Antibody variants against Os02g0631100

The target is the Os02g0631100 protein, from the BOP clade.

Target sequence: MDRGVELMGCVCRIKNCAVELLEMEEDLVIGMDDDDRDLFWSELQLKTTFLYIDLSRVISSSESDERREALTLLTNKLFYFLEELTDAVTSGSVSFTKLCYGDAAQALREVVAFLAPPQ

Starting antibody Fv, with VH and VL each numbered sequentially: VH: QVQLQQSGPRLVRPSQTLSLTCAISGDSITKSNVFWSWIRQSPSRGLEWLGRTLAGDYSYNDYAVSVKSRITVNPDTSRNQFTLQLNSVTPEDTALYYCARELFLVLSGRYAKLDYWGQGTLVTVSS VL: QSALTQPASVSGSPGQSITISCTGTSSDIGGFNAVNWYQQHPDKAPKVLLYEVSKRASGVSSRFSGSKSGNTASLTISGLQAEDQADYHCSSLAREARVVFGGGTKLTVL

Computed backbone of the complex, before any changes:
């Protein structure tokens, strides 16, 4: 009972964090100054840490080996692209950052879809 | 130049609540994307991570399983500090208590890195 | 009952190399690259020495190195010096991103 409530809480936070992370693409504009880029970088780091913590909890709480392995693979793919995205932010190129964002966003949507209940 | 300054009573009676405060200077409890943590140290158990908090829109806390039922860690953003409350203490809670800044920035390779520590507060639980 | 196992003590003579082990399980050290090492001199707070298994914190001498193989992490101190005499603690992420420590190792410089 308590574990099921904790797990639903983790999934809700993952979904909310995903919405916020996907919305951050709109902050990538040509002409961003260093302060705006630093803020974007900081928000990306924080949201990625929350995803890491909550996904780790969902993975370790999974009772199905098959679901645990599938979510692990999706999570590893997501973090690979988030690392590429963070490198792009550091480069200072808005256009390159937007390209990397596309891959990360797709991986993120795949994780969220995996966690959603069947319609 | 981040400094963590601890305060609070050093003697607590069994069954009472242990309360400690950690004041932060050189950083903001709300500014950075970091966690703020409590750790304790005893001869029998060594260092023991107790939990972490983040000040922000979420009330985001993680606690060690061993103390989860008795612990609360609260940020106080108006005073740039955070507190530890440990309820129903026993003599086994006698330890040297530290607060610390915890870097948990996965994309920067920091995984629960405790990079600044308070000076330590020896708390004795005795009748 | 620390979650990670360290030797209680190690010793070495000045100029020698020593290694301190930290052994866990596939659920902590084996499952993450999240091993940190802390140095603690008497009556002082711990100070981060290494993070992410092998990366040195700012100002830490290159005499300190770290590695991991399977479920065991290692801290190696080369060119041992008197000021290296201290307690050394390892930590790792564990289940649900909690933090666990080793029991600590007292290093004596002979």
């Amino acid at each position: 009972m308590d574990r099921g409530v904790e797990l639903m809480g983790c999934v809700c936070r993952i979904k909310n964090c995903a919405v916020e992370l996907l919305e951050m693409e709109e902050d990538l504009v040509i002409g961003m100054d260093d302060d705006d880029r630093d803020l974007f970088w900081s928000e990306l780091q924080l949201k990625t840490t929350f995803l890491y913590i909550d996904l780790s909890r969902v993975i370790s709480s999974s009772e199905s080996d098959e679901r645990r392995e599938a979510l692990t693979l999706l999570t590893n793919k997501l973090f690979y692209f988030l690392e590429e995205l963070t490198d792009a932010v550091t480069s200072g190129s808005v256009s390159f950052t937007k390209l990397c964002y596309g891959d990360a966003a797709q991986a993120l949507r795949e994780v969220v879809a995996f966690l959603a209940p069947p319609q | 130049q981040v400094q963590l300054q601890q305060s609070g009573p050093r003697l607590v009676r069994p069954s009472q609540t242990l309360s400690l405060t950690c004041a932060i200077s050189g950083d903001s409890i709300t500014k950075s994307n970091v966690f703020w943590s409590w750790i304790r140290q005893s001869p029998s158990r060594g260092l023991e991570w107790l939990g972490r908090t983040l000040a922000g829109d979420y009330s985001y806390n993680d606690y060690a399983v061993s103390v989860k039922s008795r612990i609360t860690v609260n940020p106080d953003t108006s005073r740039n500090q955070f507190t530890l409350q440990l309820n129903s203490v026993t003599p086994e809670d006698t330890a040297l208590y530290y607060c610390a800044r915890e870097l948990f920035l996965v994309l920067s390779g920091r995984y629960a890195k405790l990079d600044y520590w308070g000076q330590g507060t020896l708390v004795t639980v005795s009748s | 009952q620390s979650a990670l196992t360290q030797p209680a003590s190690v010793s070495g003579s000045p100029g020698q190399s020593i290694t301190i082990s930290c052994t866990g399980t596939s659920s902590d050290i084996g499952g993450f690259n999240a091993v940190n090492w802390y140095q603690q001199h008497p009556d002082k707070a711990p100070k981060v020495l290494l993070y992410e298994v092998s990366k040195r914190a700012s100002g830490v001498s290159s005499r300190f190195s770290g590695s991991k193989s399977g479920n065991t992490a290692s801290l190696t101190i080369s060119g041992l010096q008197a000021e290296d005499q201290a307690d050394y603690h390892c930590s790792s992420l564990a289940r649900e991103a909690r933090v666990v420590f080793g029991g600590g190792t007292k290093l004596t410089v002979l």

All structures and outcomes here come from computation, and none has been measured in an experiment.

1. Problem: In the starting design, our first reference, VH Val106 in CDR-H3 rests against target Tyr52 and Phe79. What does VH Val106Gln do? Solution: The candidate underperforms badly in silico, and the model cannot place it reliably. A polar amide is probably a poor substitute for a compact hydrophobic group beside these aromatic rings.

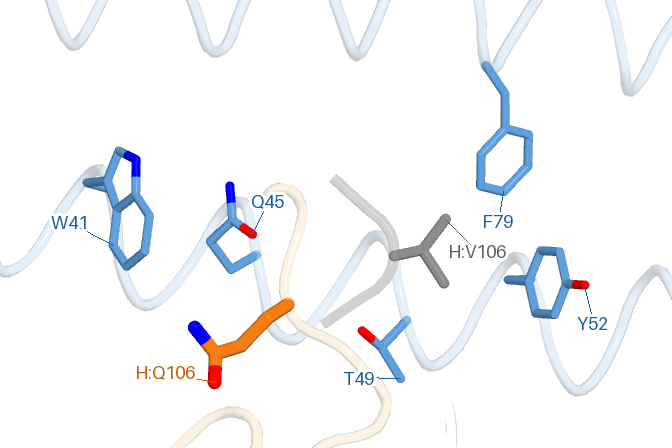
VH Val106Gln overlaid on the reference pose near target Tyr52 and Phe79, with the old side chain gray, the new one orange and target residues blue. The close-ups each come from a single predicted structure, whose polar contacts are dashed; the description keeps to bonds found in a majority of the models.

2. Problem: VL Gly31 in CDR-L1 has no consistent contact with the target. How does VL Gly31Arg fare? Solution: The calculation strongly disfavors it and yields no dependable complex. Lost contacts cannot explain this; the loop may need glycine's flexibility, or lack room for arginine.

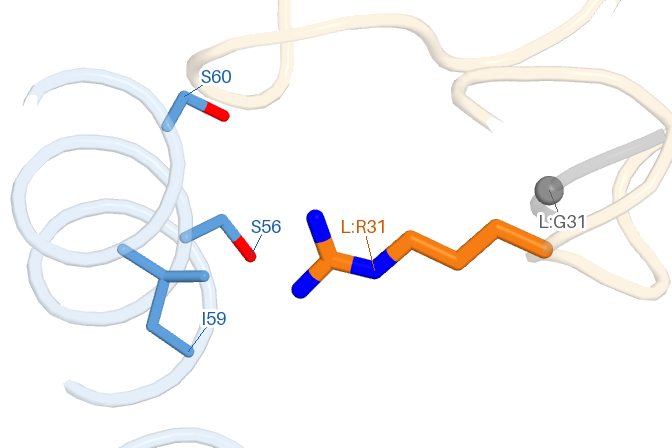
VL Gly31Arg with target Ser56, Ile59 and Ser60.

3. Problem: VH Leu54 in CDR-H2 touches target Phe50. In CDR-H3, VH Leu107 meets target Thr48, Leu82 and Glu83, and VH Tyr111 meets target Tyr52. What follows from VH Leu54Trp + Leu107Tyr + Tyr111Trp? Solution: Predicted affinity decreases sharply, and the binding geometry becomes uncertain. Every replacement is larger, so crowding is plausible, though no single mutation can be blamed.

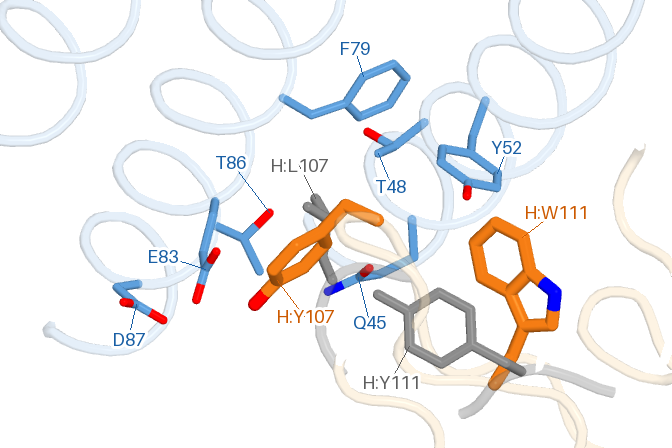
VH Leu107Tyr + Tyr111Trp with target residues including Thr48, Tyr52 and Glu83.

4. Problem: VH Leu105 in CDR-H3 only grazes target Gln45 and Thr49. What is the effect of VH Leu105Thr? Solution: By the model, this candidate is far less likely to bind. No clear arrangement emerges. Such light contacts hardly explain the drop, but a polar, beta-branched threonine might alter the loop's shape.

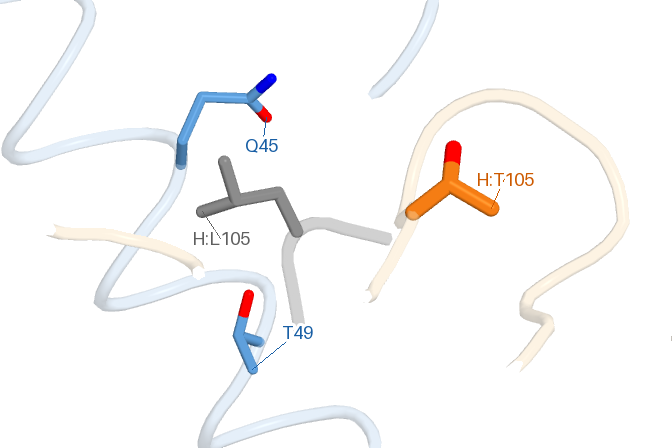
VH Leu105Thr beside target Gln45 and Thr49.

5. Problem: VH Ser108 in CDR-H3 hydrogen-bonds to target Gln45. What happens with VH Ser108Ala? Solution: Predicted affinity is about the same, and the reference keeps serine. Alanine still engages target Gln45 through a backbone hydrogen bond, suggesting that the hydroxyl is dispensable.

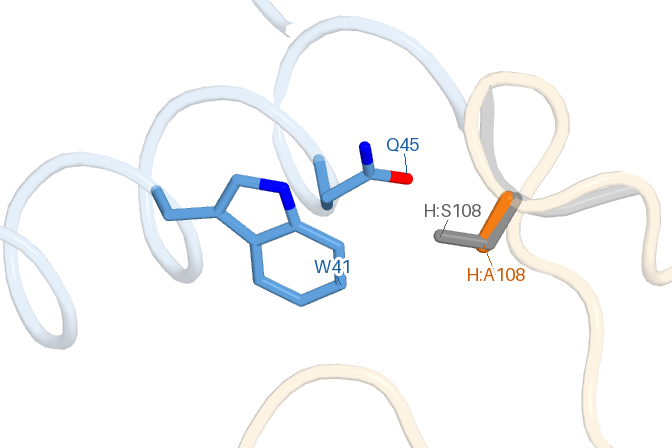
VH Ser108Ala with target Trp41 and Gln45.

6. Problem: In CDR-H2, VH Tyr58 brushes target Arg13 and Glu20, while VH Tyr60 lies against target Arg13 and Phe50. VH Tyr111 contacts target Tyr52. How does VH Tyr58Phe + Tyr60Trp + Tyr111His compare? Solution: It underperforms the reference by a wide margin in silico, with no trustworthy placement on the target. Keeping aromatic rings is apparently not enough, although the individual effects cannot be separated.

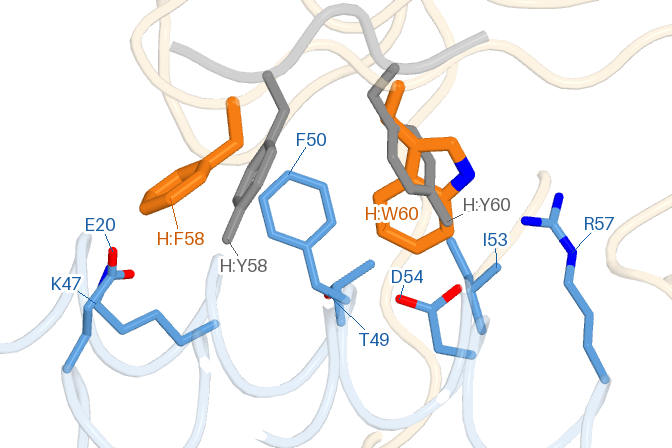
VH Tyr58Phe + Tyr60Trp overlaid on the reference pose, near target Glu20, Lys47 and Phe50.

7. Problem: VL Glu96 in CDR-L3 forms a salt bridge with target Arg3 and leans on target Arg57. What does VL Glu96Asp change? Solution: Predicted affinity increases, and this candidate becomes the reference. Aspartate gives up the bridge but stays against target Arg57 and adds a backbone hydrogen bond to it. Nearby, VL Arg95 now touches target Ser60, and VL Arg98 pairs with target Glu6. The shorter acid may let the whole loop settle more favorably.

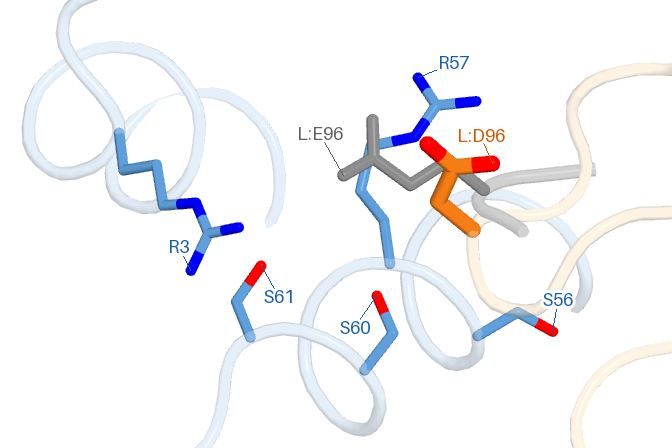
VL Glu96Asp with target Arg3, Arg57 and Ser60.

8. Problem: VH Phe104 in CDR-H3 contacts target Thr49, Tyr52 and Ile53, with a backbone hydrogen bond to that threonine. VH Leu107 now touches target Gln45, Thr48, Leu82, Glu83 and Thr86, and VH Ser108 bonds to target Gln45. What comes of VH Phe104Leu + Leu107Phe + Ser108Tyr? Solution: The combination is heavily disfavored by the calculation, which finds no convincing fit. Removing a ring at one position while adding bulk at the others may spoil the loop's match to the target helices.

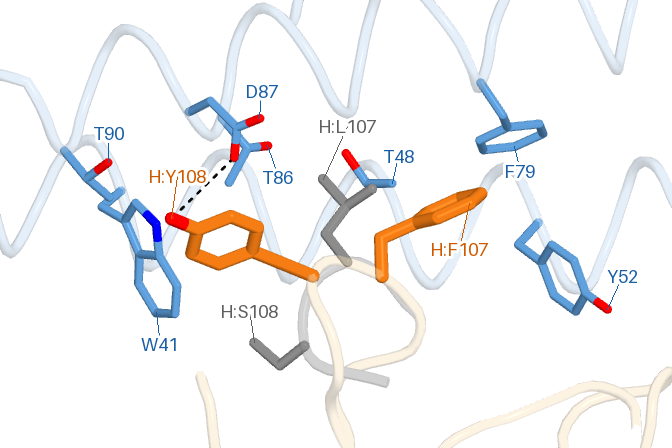
VH Leu107Phe + Ser108Tyr with target residues including Trp41, Thr48 and Thr86.

9. Problem: VH Tyr60 sits against target Arg13 and Phe50. How does VH Tyr60Val do on its own? Solution: The model rates binding as much less likely. Valine keeps the contact with target Phe50 but loses target Arg13, and the backbone hydrogen bond between VH Phe104 and target Thr49 disappears. Tyrosine's reach and flat face, well suited to lying along an arginine, probably help seat the antibody.

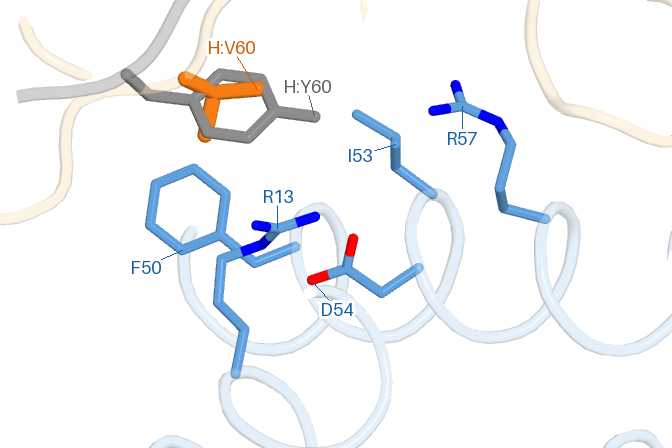
VH Tyr60Val with target Arg13, Phe50 and Ile53.

10. Problem: VL Arg98 in CDR-L3 makes a salt bridge with target Glu6, while lying near the like charge of target Arg57. What does VL Arg98Tyr bring? Solution: It underperforms in silico, so arginine stays. Tyrosine loses the bridge and only skims target Arg57. Elsewhere, VL Asp96 gains a hydrogen bond to target Ser60, and VH Tyr58 loses one to target Glu20. The charge pair seems worth more than any relief from repulsion.

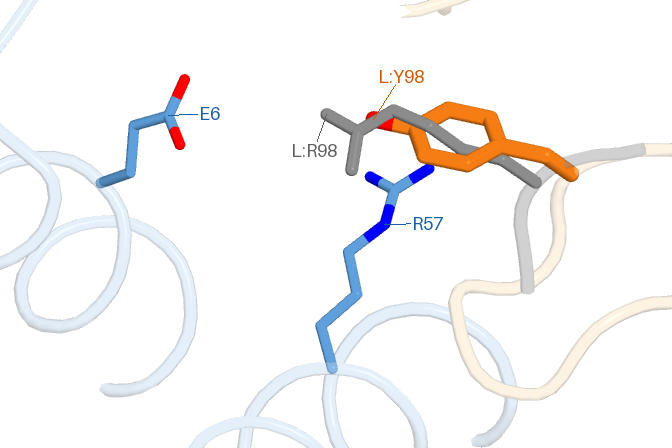
VL Arg98Tyr with target Glu6 and Arg57.

11. Problem: VH Tyr60 contacts target Arg13 and Phe50, VH Phe104 covers target Thr49, Tyr52 and Ile53, and VL Phe32 in CDR-L1 touches target Tyr52. What is the result of VH Tyr60Gly + VH Phe104Gly + VL Phe32Ile? Solution: There is a large decrease in predicted affinity, and the complex cannot be modelled with confidence. Stripping away these rings probably removes too much packing surface, though each mutation's share is unknown.

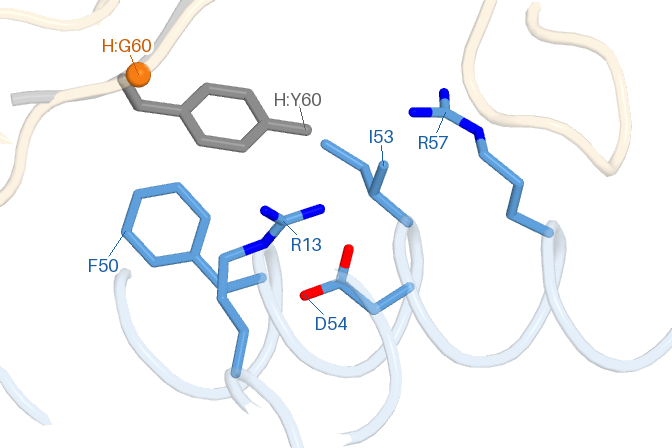
VH Tyr60Gly overlaid on the reference pose, with target Arg13, Phe50 and Ile53.

12. Problem: In the current reference, VH Tyr58 hydrogen-bonds to target Glu20 and Lys47 and rests on target Leu46 and Phe50. Where does VH Tyr58Val land? Solution: It performs about equally in silico and is not carried forward. Valine makes no lasting target contact, but neighboring VH Ser59 gains a backbone hydrogen bond to target Arg13, which may offset the loss.

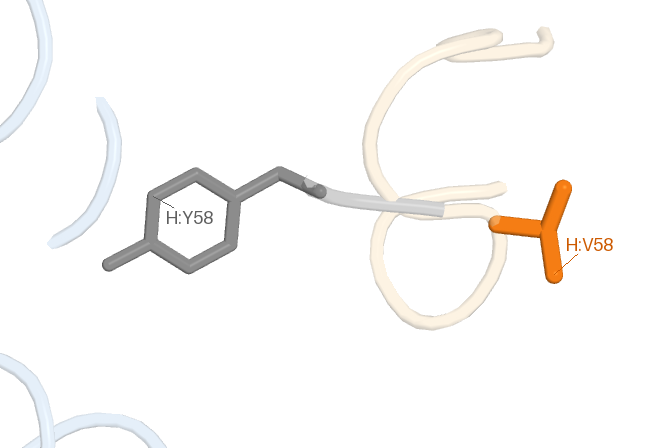
VH Tyr58Val, with the reference overlaid on the candidate's pose and no target residue close enough to draw.

13. Problem: VH Ser108 bonds to target Gln45, VL Asp96 engages target Arg57, and VL Arg98 pairs with target Glu6. What does the model make of VH Ser108Val + VL Asp96Gly + VL Arg98Gly? Solution: The calculation disfavors it strongly. Valine meets target Trp41, but the glycines make only glancing contacts, and the original hydrogen bonds and salt bridge vanish. VH Phe104 also loses its bond to target Thr49. New contacts, from VH Tyr60 to target Asp54 and VH Lys68 to target Glu6, apparently cannot compensate, and the glycines may loosen CDR-L3.

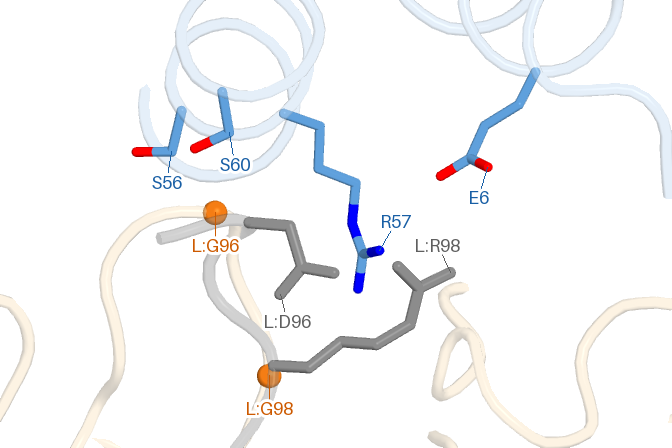
VL Asp96Gly + Arg98Gly with target Glu6, Ser56, Arg57 and Ser60.

14. Problem: VL Arg95 in CDR-L3 lies against target Ser60 and near the positive charge of target Arg68. How does VL Arg95Ser perform? Solution: It outperforms the reference in silico and replaces it. Serine makes only faint contact with target Ser56 and Ser60, so the gain probably comes from easing charge repulsion.

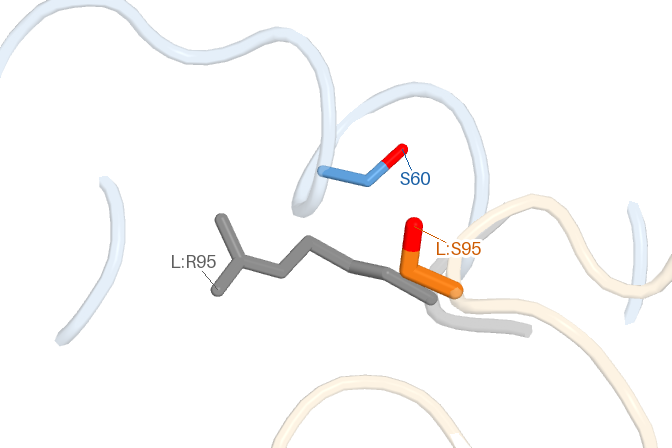
VL Arg95Ser beside target Ser60.

15. Problem: VH Ser32 in CDR-H1 lightly touches target Ser42 and Leu46, VH Tyr58 now rests on target Phe50, and VH Lys113 in CDR-H3 has no stable target contact. What happens with VH Ser32Arg + Tyr58Gln + Lys113Ile? Solution: The calculation favors this candidate, making it the reference. The arginine forms a salt bridge with target Glu43 and lies along target Leu46, despite nearby target Lys47. Neither glutamine nor isoleucine holds a target contact. VH Ser59 gains a backbone hydrogen bond to target Arg13 and VH Leu107 reaches target Leu44, while VH Phe35 leaves target Thr49 and Phe50. The new bridge is a plausible contributor, but no candidate isolates it.

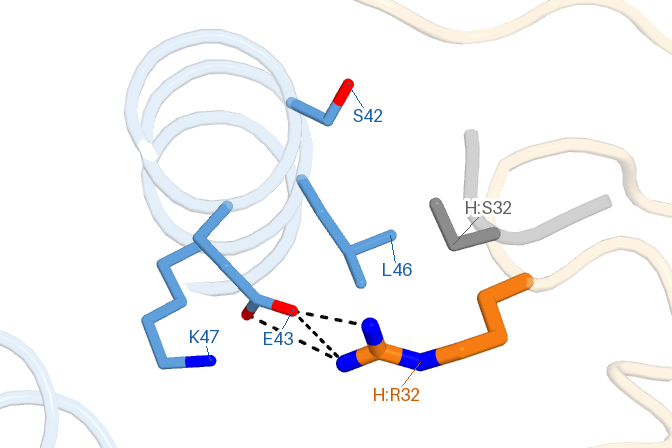
VH Ser32Arg with target Ser42, Glu43, Leu46 and Lys47.

Candidate 15 is the best overall and far outperforms the starting design in silico. It carries VH Ser32Arg + Tyr58Gln + Lys113Ile and VL Arg95Ser + Glu96Asp.

Final sequence: VH: QVQLQQSGPRLVRPSQTLSLTCAISGDSITKRNVFWSWIRQSPSRGLEWLGRTLAGDQSYNDYAVSVKSRITVNPDTSRNQFTLQLNSVTPEDTALYYCARELFLVLSGRYAILDYWGQGTLVTVSS VL: QSALTQPASVSGSPGQSITISCTGTSSDIGGFNAVNWYQQHPDKAPKVLLYEVSKRASGVSSRFSGSKSGNTASLTISGLQAEDQADYHCSSLASDARVVFGGGTKLTVL

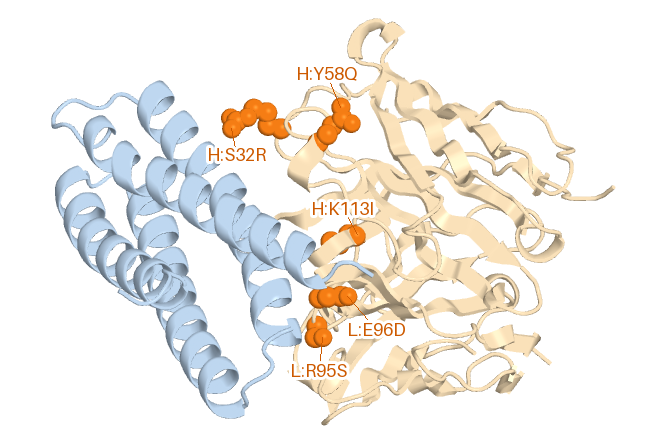
The final complex, with the target pale blue, the antibody pale orange and side chains that differ from the start as orange spheres.

So what does this target want? The predictions favor aromatic and hydrophobic side chains over the helical surface around target Thr49, Phe50, Tyr52 and Ile53. Single mutations support a tyrosine at VH 60, reaching target Arg13, and nonpolar residues at VH 105 and 106. VH Leu54, Phe104, Leu107 and Tyr111, along with VL Phe32, extend that packing, though the evidence for them comes only from combined mutations.

Around this core, the predictions favor matched charges: a short acid at VL 96 beside target Arg57, arginine at VL 98 for target Glu6, and a small neutral residue at VL 95 near target Arg68. The best design also pairs VH Arg32 with target Glu43, and keeps framework salt bridges from VH Asp62 to target Arg57 and VH Lys68 to target Glu6.

The model tolerates valine at VH 58 and alanine at VH 108. It argues against putting polar residues into the hydrophobic stretch of CDR-H3, enlarging or stripping several core side chains at once, and replacing VL Gly31 with arginine.